# Nanobody design against the quinol monooxygenase YgiN

The target is the quinol monooxygenase YgiN from Actinomycetes.

Target sequence: MVTLGILIRFEAKPDKVAEVESMLRRALQQVRGDASTVAWHALRIGPSSFAVFDAFEDEAGRQAHWDTYSKPLEAAAPDLFAAPPTVDFVDILGAKLPGA

Starting nanobody, numbered sequentially along the chain: DVQLVESGGGLVQAGGSLRLSCAASGFIPNILAEYWGRQAPGKGREWVSGIYVRSGTIAYASSVKGRFTISRDNAKNTLYLQMNNLKPEDTALYYCAKQLFRISDEYSPGDVDYWGQGTQVTVSS

Here is the predicted structure of the unmutated complex.
Amino acid sequence: MVTLGILIRFEAKPDKVAEVESMLRRALQQVRGDASTVAWHALRIGPSSFAVFDAFEDEAGRQAHWDTYSKPLEAAAPDLFAAPPTVDFVDILGAKLPGA
Amino acid sequence: DVQLVESGGGLVQAGGSLRLSCAASGFIPNILAEYWGRQAPGKGREWVSGIYVRSGTIAYASSVKGRFTISRDNAKNTLYLQMNNLKPEDTALYYCAKQLFRISDEYSPGDVDYWGQGTQVTVSS
Repeated sequence: MVTLGILIRFEAKPDKVAEVESMLRRALQQVRGDASTVAWHALRIGPSSFAVFDAFEDEAGRQAHWDTYSKPLEAAAPDLFAAPPTVDFVDILGAKLPGA
Repeated sequence: DVQLVESGGGLVQAGGSLRLSCAASGFIPNILAEYWGRQAPGKGREWVSGIYVRSGTIAYASSVKGRFTISRDNAKNTLYLQMNNLKPEDTALYYCAKQLFRISDEYSPGDVDYWGQGTQVTVSS
């Protein structure tokens, strides 16, 4: 059961949209092997606007995910994004996951 | 109230150096990053370099990497940007900023950035 999430929102620089999309597809491949990340969604919400929403069963899983994935994103961020991504550590009020 | 005050800007010849300072008054909880941004004439805002508080990551835009160094003095609550080998394209209003996490247990009424008014850097050719 997922109870906690991370919502990250970011605006790609106009000439970096394809590069951001490639970064997100690569991150998905790494996340597929991460059992503590219960759900992971990379979203395009506008021509250069993106979000990622992750879901976890507990704080330990959420913190492990952030520790693993935040550093590469942070290092690349000034070249990829118009401003630093926003980060929300959220409670999940309810979820319907596949197979339930 | 939290205030961010930049200083150290000025006019400098290409190839020269400047050191910017950003003094912060007051306490800000839940800081994600402390950073320098800039806005050149006729262009949008660009962030230049940042320190991510929890991870310790220091990041630079590729246009300044190797020339600019960000640092922090915790005792003085001051963020610095050492700018070496300045170029005319570095001409901009430089501002410091702090970006916060939002955490569901805490009230966060929308805007998650604090920034100062900026200090002008002009690099002559």

All structures and binding outcomes here are computed predictions, and none is measured.

1. Once Tyr52 to Met and Phe101 to Ala are introduced, the nanobody is predicted to become a far weaker binder. In the starting design, Tyr52 in CDR2 rests against target Glu74, and Phe101 in CDR3 covers target Trp66, Val87 and Phe89. The variant cannot be placed reliably. Alanine is probably too small for that hydrophobic patch, though either mutation could be responsible. Both are dropped.

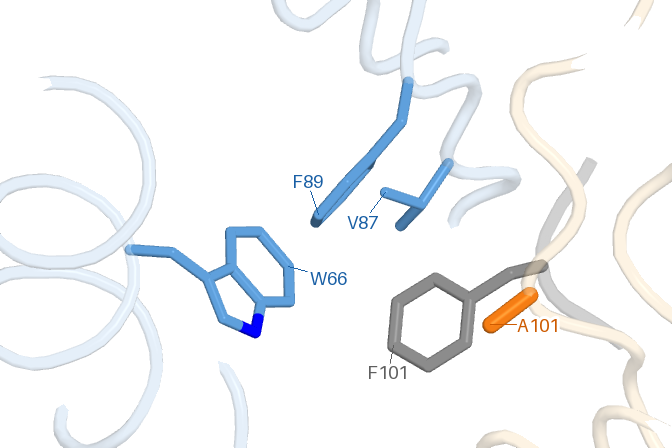
Phe101 to Ala, laid onto the earlier pose, with the old side chain gray, the new one orange, and target Trp66, Val87 and Phe89 blue. Throughout, dashed lines are the polar contacts of just the one model drawn; a bond that most other predictions lack is treated as absent in the text.

2. The Val112 to Tyr variant is a stronger predicted binder than the starting design. This CDR3 valine only grazes target Thr86, whereas tyrosine lies against target Thr86 and Asp88 and hydrogen-bonds to Arg9 and Asp88. Its reach and polar tip appear to suit these charged strands. Binder Phe101 loses contact with target Trp66, but the mutation is carried forward.

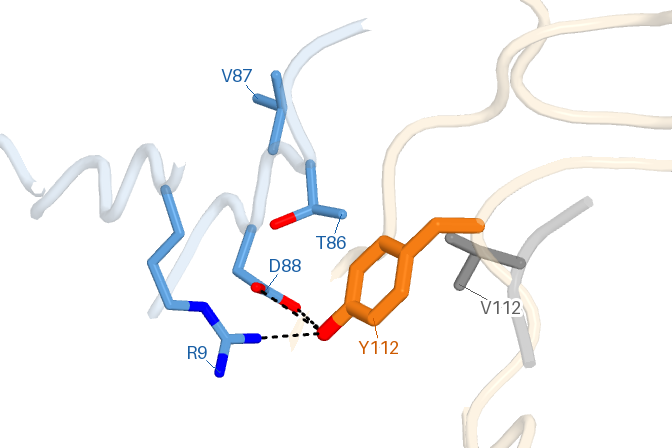
Val112 to Tyr, with target Arg9, Thr86, Val87 and Asp88.

3. If the binder is given Tyr52 to Phe, Thr57 to Ile and Asp113 to Thr, it is expected to bind about as well as the best design so far. Phe52 still meets target Glu74. Ile57 in CDR2 gives up a hydrogen bond to Glu74 but adds packing against target Lys71, possibly an even trade. Position 113 in CDR3 has no lasting contact either way, and binder Leu32 leaves target Val87. None is kept.

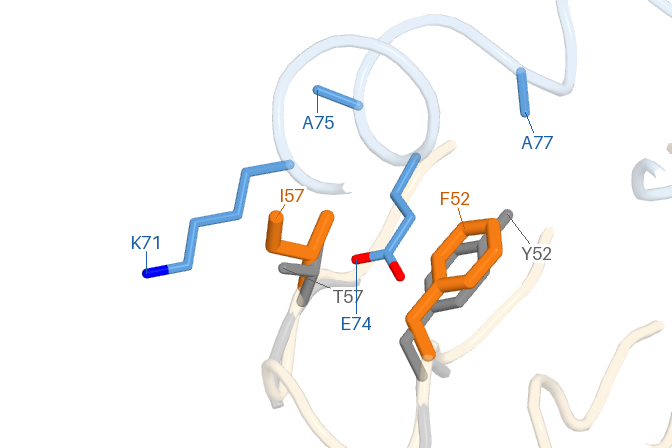
Thr57 to Ile and Tyr52 to Phe, with target Lys71, Glu74, Ala75 and Ala77.

4. Tyr35 to Met, Arg102 to Lys and Tyr112 to Thr together greatly weaken predicted binding. Met35 in CDR1 still touches target Pro84, though binder Gln99 no longer does. Lys102 in CDR3 keeps the backbone hydrogen bonds to target Val87 and Phe89. Thr112 loses the tyrosine's hold on target Arg9, Thr86 and Asp88, which is the likeliest cause, although it is not isolated. All are dropped.

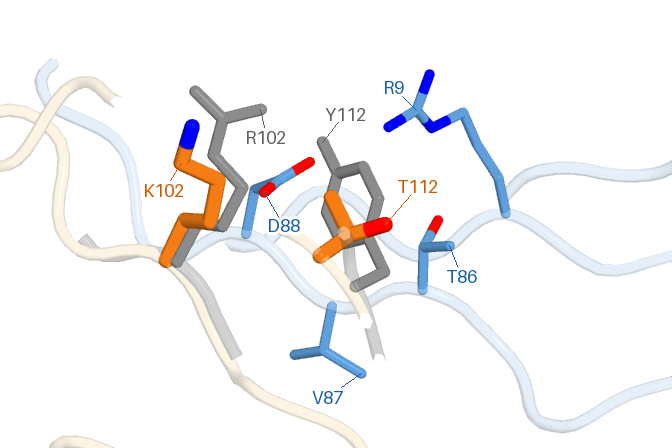
Arg102 to Lys and Tyr112 to Thr, with target Arg9, Thr86, Val87 and Asp88.

5. Once Tyr52 to Phe and Phe101 to Ile are introduced, modelled binding is neither clearly tighter nor weaker. Phe52 stays against target Glu74. Ile101 retains target Val87 and Phe89 and also reaches Trp66, while binder Leu32 loses Val87. The patch therefore seems to accept a branched aliphatic side chain in place of a ring. The best design so far is unchanged.

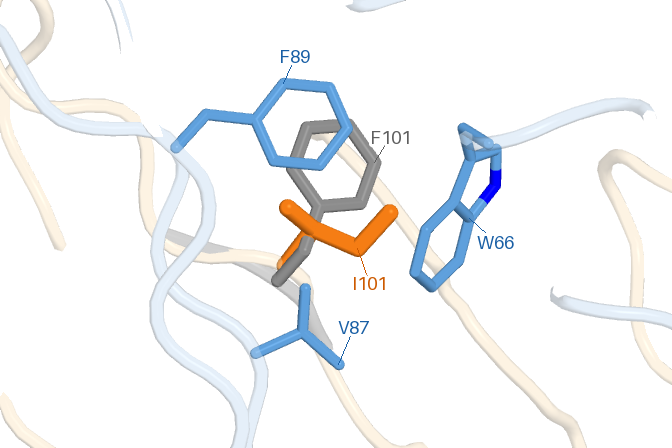
Phe101 to Ile, with target Trp66, Val87 and Phe89.

6. The variant with Tyr35 to Arg and Arg102 to Asn is a far weaker predicted binder than the best design so far. Beforehand, Tyr35 leans on target Pro84 and the Arg102 backbone pairs with target Val87 and Phe89. Afterwards, no dependable binding mode emerges. A charge beside the nonpolar proline may be costly, or asparagine may favor strand pairing less. Neither is kept.

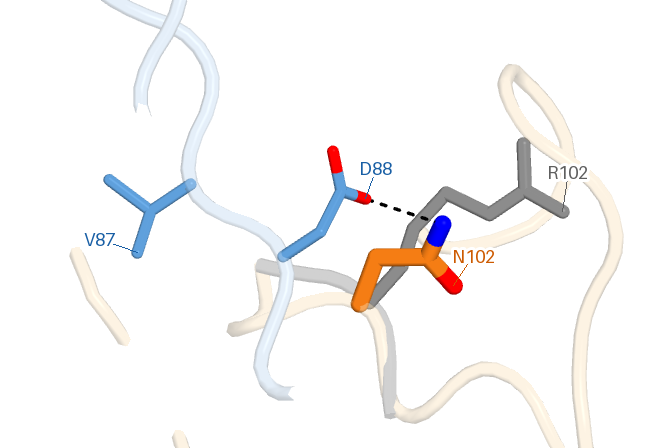
Arg102 to Asn, with target Val87 and Asp88.

7. Given Thr57 to Arg and Tyr112 to Thr, the binder is expected to bind much worse. The mutations remove the hydroxyl that bonds to target Glu74 and the tyrosine that bonds to target Arg9 and Asp88, and the variant's placement is uncertain. Sharing Thr112 with step 4 points to the lost tyrosine, though Arg57 near target Lys71 could also hurt. Both are discarded.

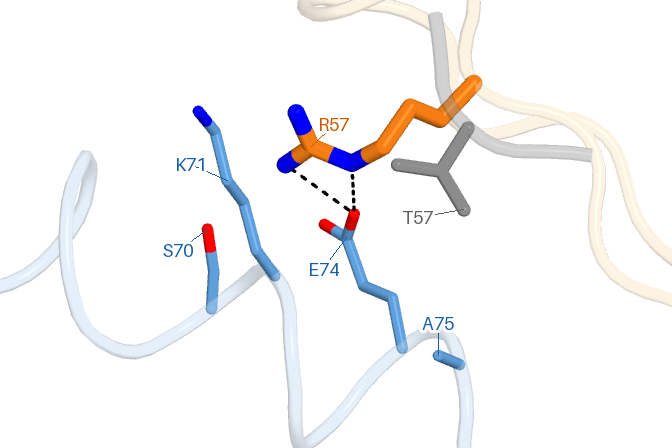
Thr57 to Arg, with target Ser70, Lys71, Glu74 and Ala75.

8. Ser104 to Lys sharply weakens predicted binding. This CDR3 serine sits against target Val90 and hydrogen-bonds to both the backbone and side chain of Asp91. Lysine keeps the backbone bond to target Phe89 and forms a salt bridge with Asp91, but loses the serine's other interactions, and binder Tyr112 stops packing against target Asp88. A close fit apparently matters more here than complementary charge. Serine stays.

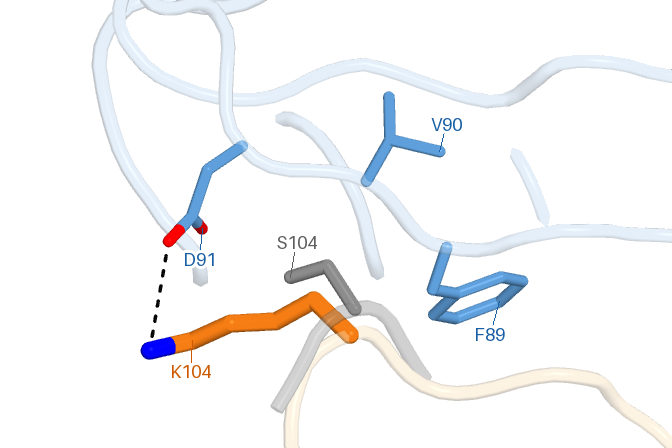
Ser104 to Lys, with target Phe89, Val90 and Asp91.

9. Once Arg54 to His is introduced, the nanobody becomes a much weaker binder in the prediction. From CDR2, arginine reaches a target helix, hydrogen-bonding to Gln63 and forming a salt bridge with Asp67. Histidine, shorter and mostly uncharged, holds no stable contact. As the only mutation, it suggests that reach and positive charge matter here. Arginine stays.

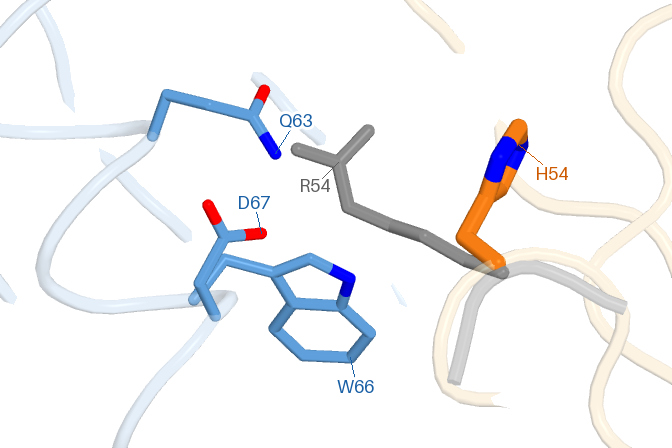
Arg54 to His, with target Gln63, Trp66 and Asp67.

10. The variant with Phe101 to Ile and Ile103 to Tyr is a stronger predicted binder than the best design so far. Ile101 keeps target Val87 and Phe89, while Tyr103 in CDR3 settles against Phe89, which isoleucine scarcely reached. Since Ile101 was part of a neutral pair in step 5, the new aromatic contact is the likelier benefit. The gain comes despite binder Leu32 leaving target Val87, binder Ser104 losing its bond to the side chain of target Asp91, and binder Asp105 approaching that like charge. Both mutations are carried forward.

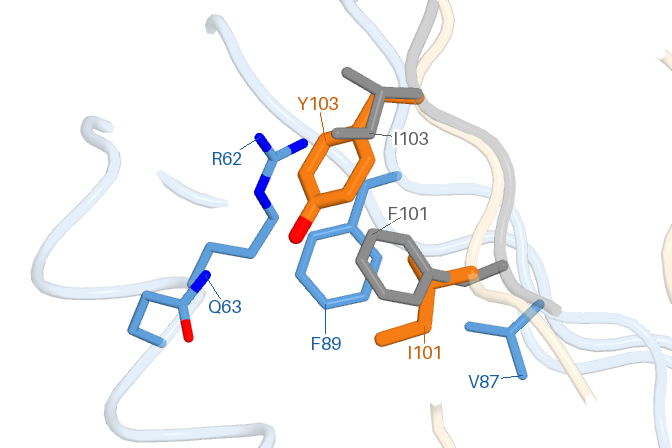
Phe101 to Ile and Ile103 to Tyr, with target Arg62, Gln63, Val87 and Phe89.

11. If the binder receives Arg102 to Ile and Ser104 to Tyr, it is expected to bind far worse. Ile102 preserves its backbone bonds but forfeits a salt bridge with target Asp88. Tyr104 bonds to Asp88 yet loses the bonds to the target backbone at Phe89 and Asp91. Binder Trp47, Thr57 and Ala59 also lose contacts, suggesting a wider shift. Bulk at 104 may again be at fault, though the effects are not separated. Neither is kept.

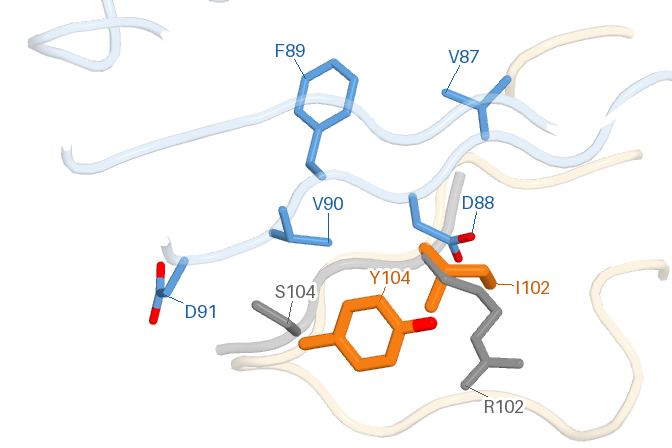
Ser104 to Tyr and Arg102 to Ile, with target Val87 through Asp91.

12. Leu32 to Phe and Asp105 to Ser together strengthen predicted binding. In CDR1, Leu32 touches target Trp66, while phenylalanine also spans Glu74, Pro85 and Val87. Ser105 in CDR3 removes the negative charge beside target Asp91. Binder Tyr52 gains contact with target Ala77, Pro84 and Pro85, as binder Tyr35 and Trp47 give up some packing there. Fuller packing and reduced repulsion could each contribute, and both mutations are carried forward.

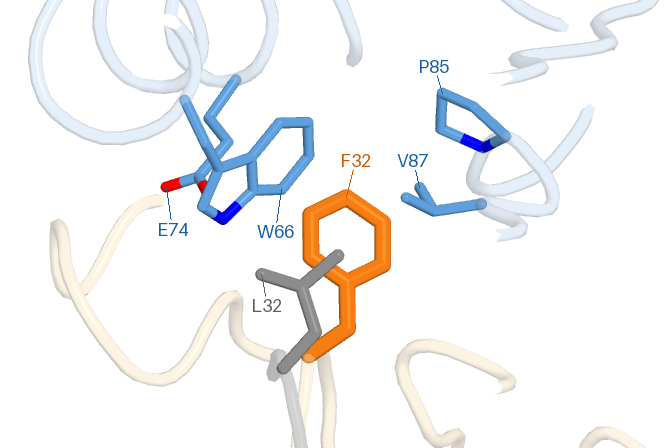
Leu32 to Phe, with target Trp66, Glu74, Pro85 and Val87.

13. Once Ile31 to Val, Tyr52 to Phe and Leu100 to Val are introduced, predicted binding becomes weaker. Phe52 keeps target Glu74 but loses Ala77, Pro84 and Pro85, and binder Phe32 also loses Pro85. Before and after, position 31 in CDR1 has no lasting contact and position 100 in CDR3 only brushes target Val87. The lost packing may matter, or Val100 may support its loop less well. All are dropped.

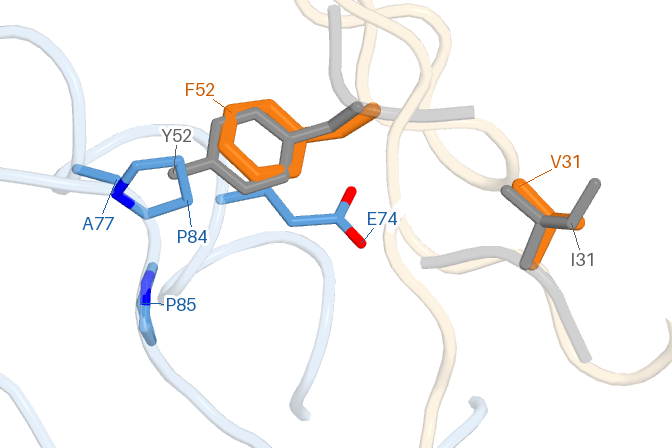
Tyr52 to Phe and Ile31 to Val, with target Glu74, Ala77, Pro84 and Pro85.

14. The variant with Ala33 to Val, Tyr52 to Phe and Asp111 to Pro is computed to bind more strongly than the best design so far. Val33 in CDR1 makes a new nonpolar contact with target Pro84. Phe52 sheds the same contacts as in step 13, but now binder Tyr35 regains Pro84 and framework Trp47 regains target Ala77 and Pro78. Binder Phe32 and Ser55 lose some contact with target Glu74. Pro111, like the aspartate, makes no stable contact but might stiffen CDR3. No mutation can be credited alone, and all are carried forward.

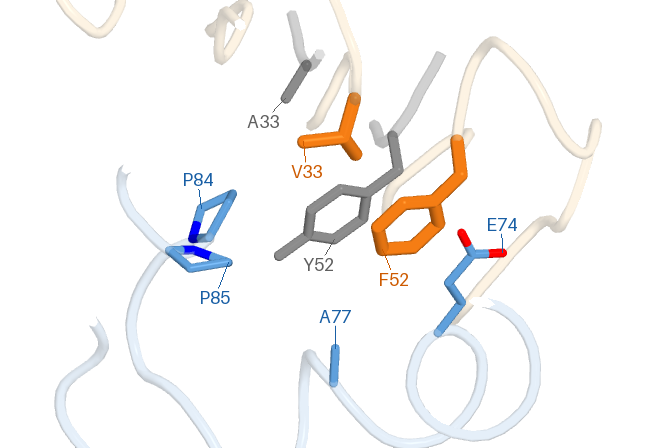
Tyr52 to Phe and Ala33 to Val, with target Glu74, Ala77, Pro84 and Pro85.

15. Given Val33 to Thr and Ser104 to Phe, the binder is expected to bind far worse. The more polar Thr33 hardly reaches target Pro84, and Phe104 loses the backbone bond to target Phe89 with nothing in its place. This fits a size limit at 104, though threonine may share the blame. Both are discarded.

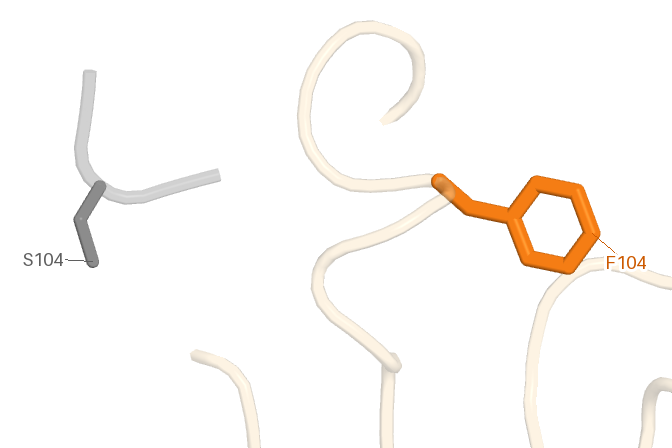
Ser104 to Phe, with the old binder laid onto the new pose and no target residue near enough to draw.

16. Ile31 to Val leaves predicted binding essentially unchanged. Neither side chain steadily engages the target, and isoleucine stays. With Phe52 tolerated elsewhere, this makes Leu100 to Val a suspect in step 13, although the backgrounds differ and its contacts offer no explanation.

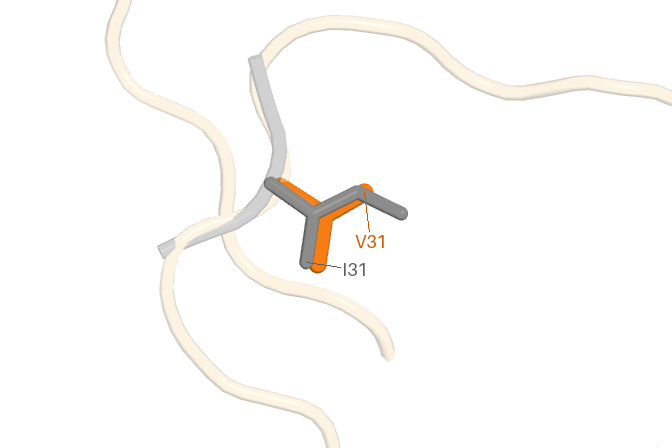
Ile31 to Val, with no target residue near enough to draw.

The best design overall comes from step 14. It carries Leu32 to Phe, Ala33 to Val, Tyr52 to Phe, Phe101 to Ile, Ile103 to Tyr, Asp105 to Ser, Asp111 to Pro and Val112 to Tyr. It is predicted to bind far better than the start, with a confidently modelled interface.

Final sequence: DVQLVESGGGLVQAGGSLRLSCAASGFIPNIFVEYWGRQAPGKGREWVSGIFVRSGTIAYASSVKGRFTISRDNAKNTLYLQMNNLKPEDTALYYCAKQLIRYSSEYSPGPYDYWGQGTQVTVSS

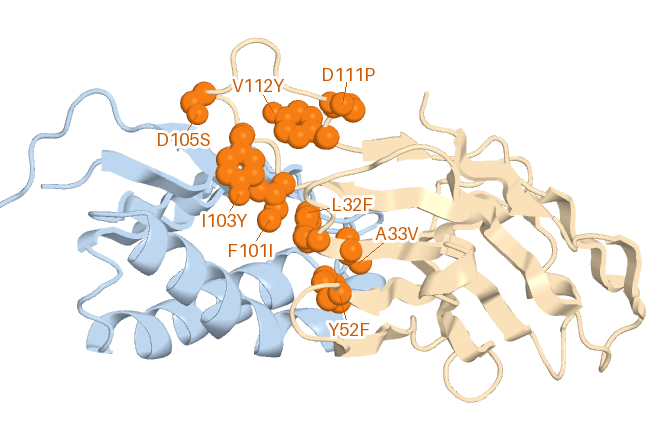
The final complex, with the target pale blue, the binder pale orange and the side chains that differ from the start as orange spheres.

The predictions favor a CDR3 whose backbone at 102 and 104 pairs with target Val87 and Phe89. Around that pairing they prefer a small serine at 104, arginine at 102 facing target Asp88, and tyrosine at 112 bridging target Arg9 and Asp88. They also favor hydrophobic cover: binder Phe32, Ile101 and Tyr103 over the target's Trp66, Val87 and Phe89 patch, and binder Val33, Tyr35 and Trp47 around target Pro84. On the helical side, the preferred binder has a long, positive Arg54 for target Gln63 and Asp67, and meets target Glu74 with a ring at 52 and hydroxyls at 55 and 57, though the one at 57 appears replaceable.

The predictions most directly disfavor lysine at 104 and histidine at 54. Combined mutations also argue against rings at 104, short side chains at 101 or 112, replacing Tyr35, and an acidic residue at 105 beside target Asp91.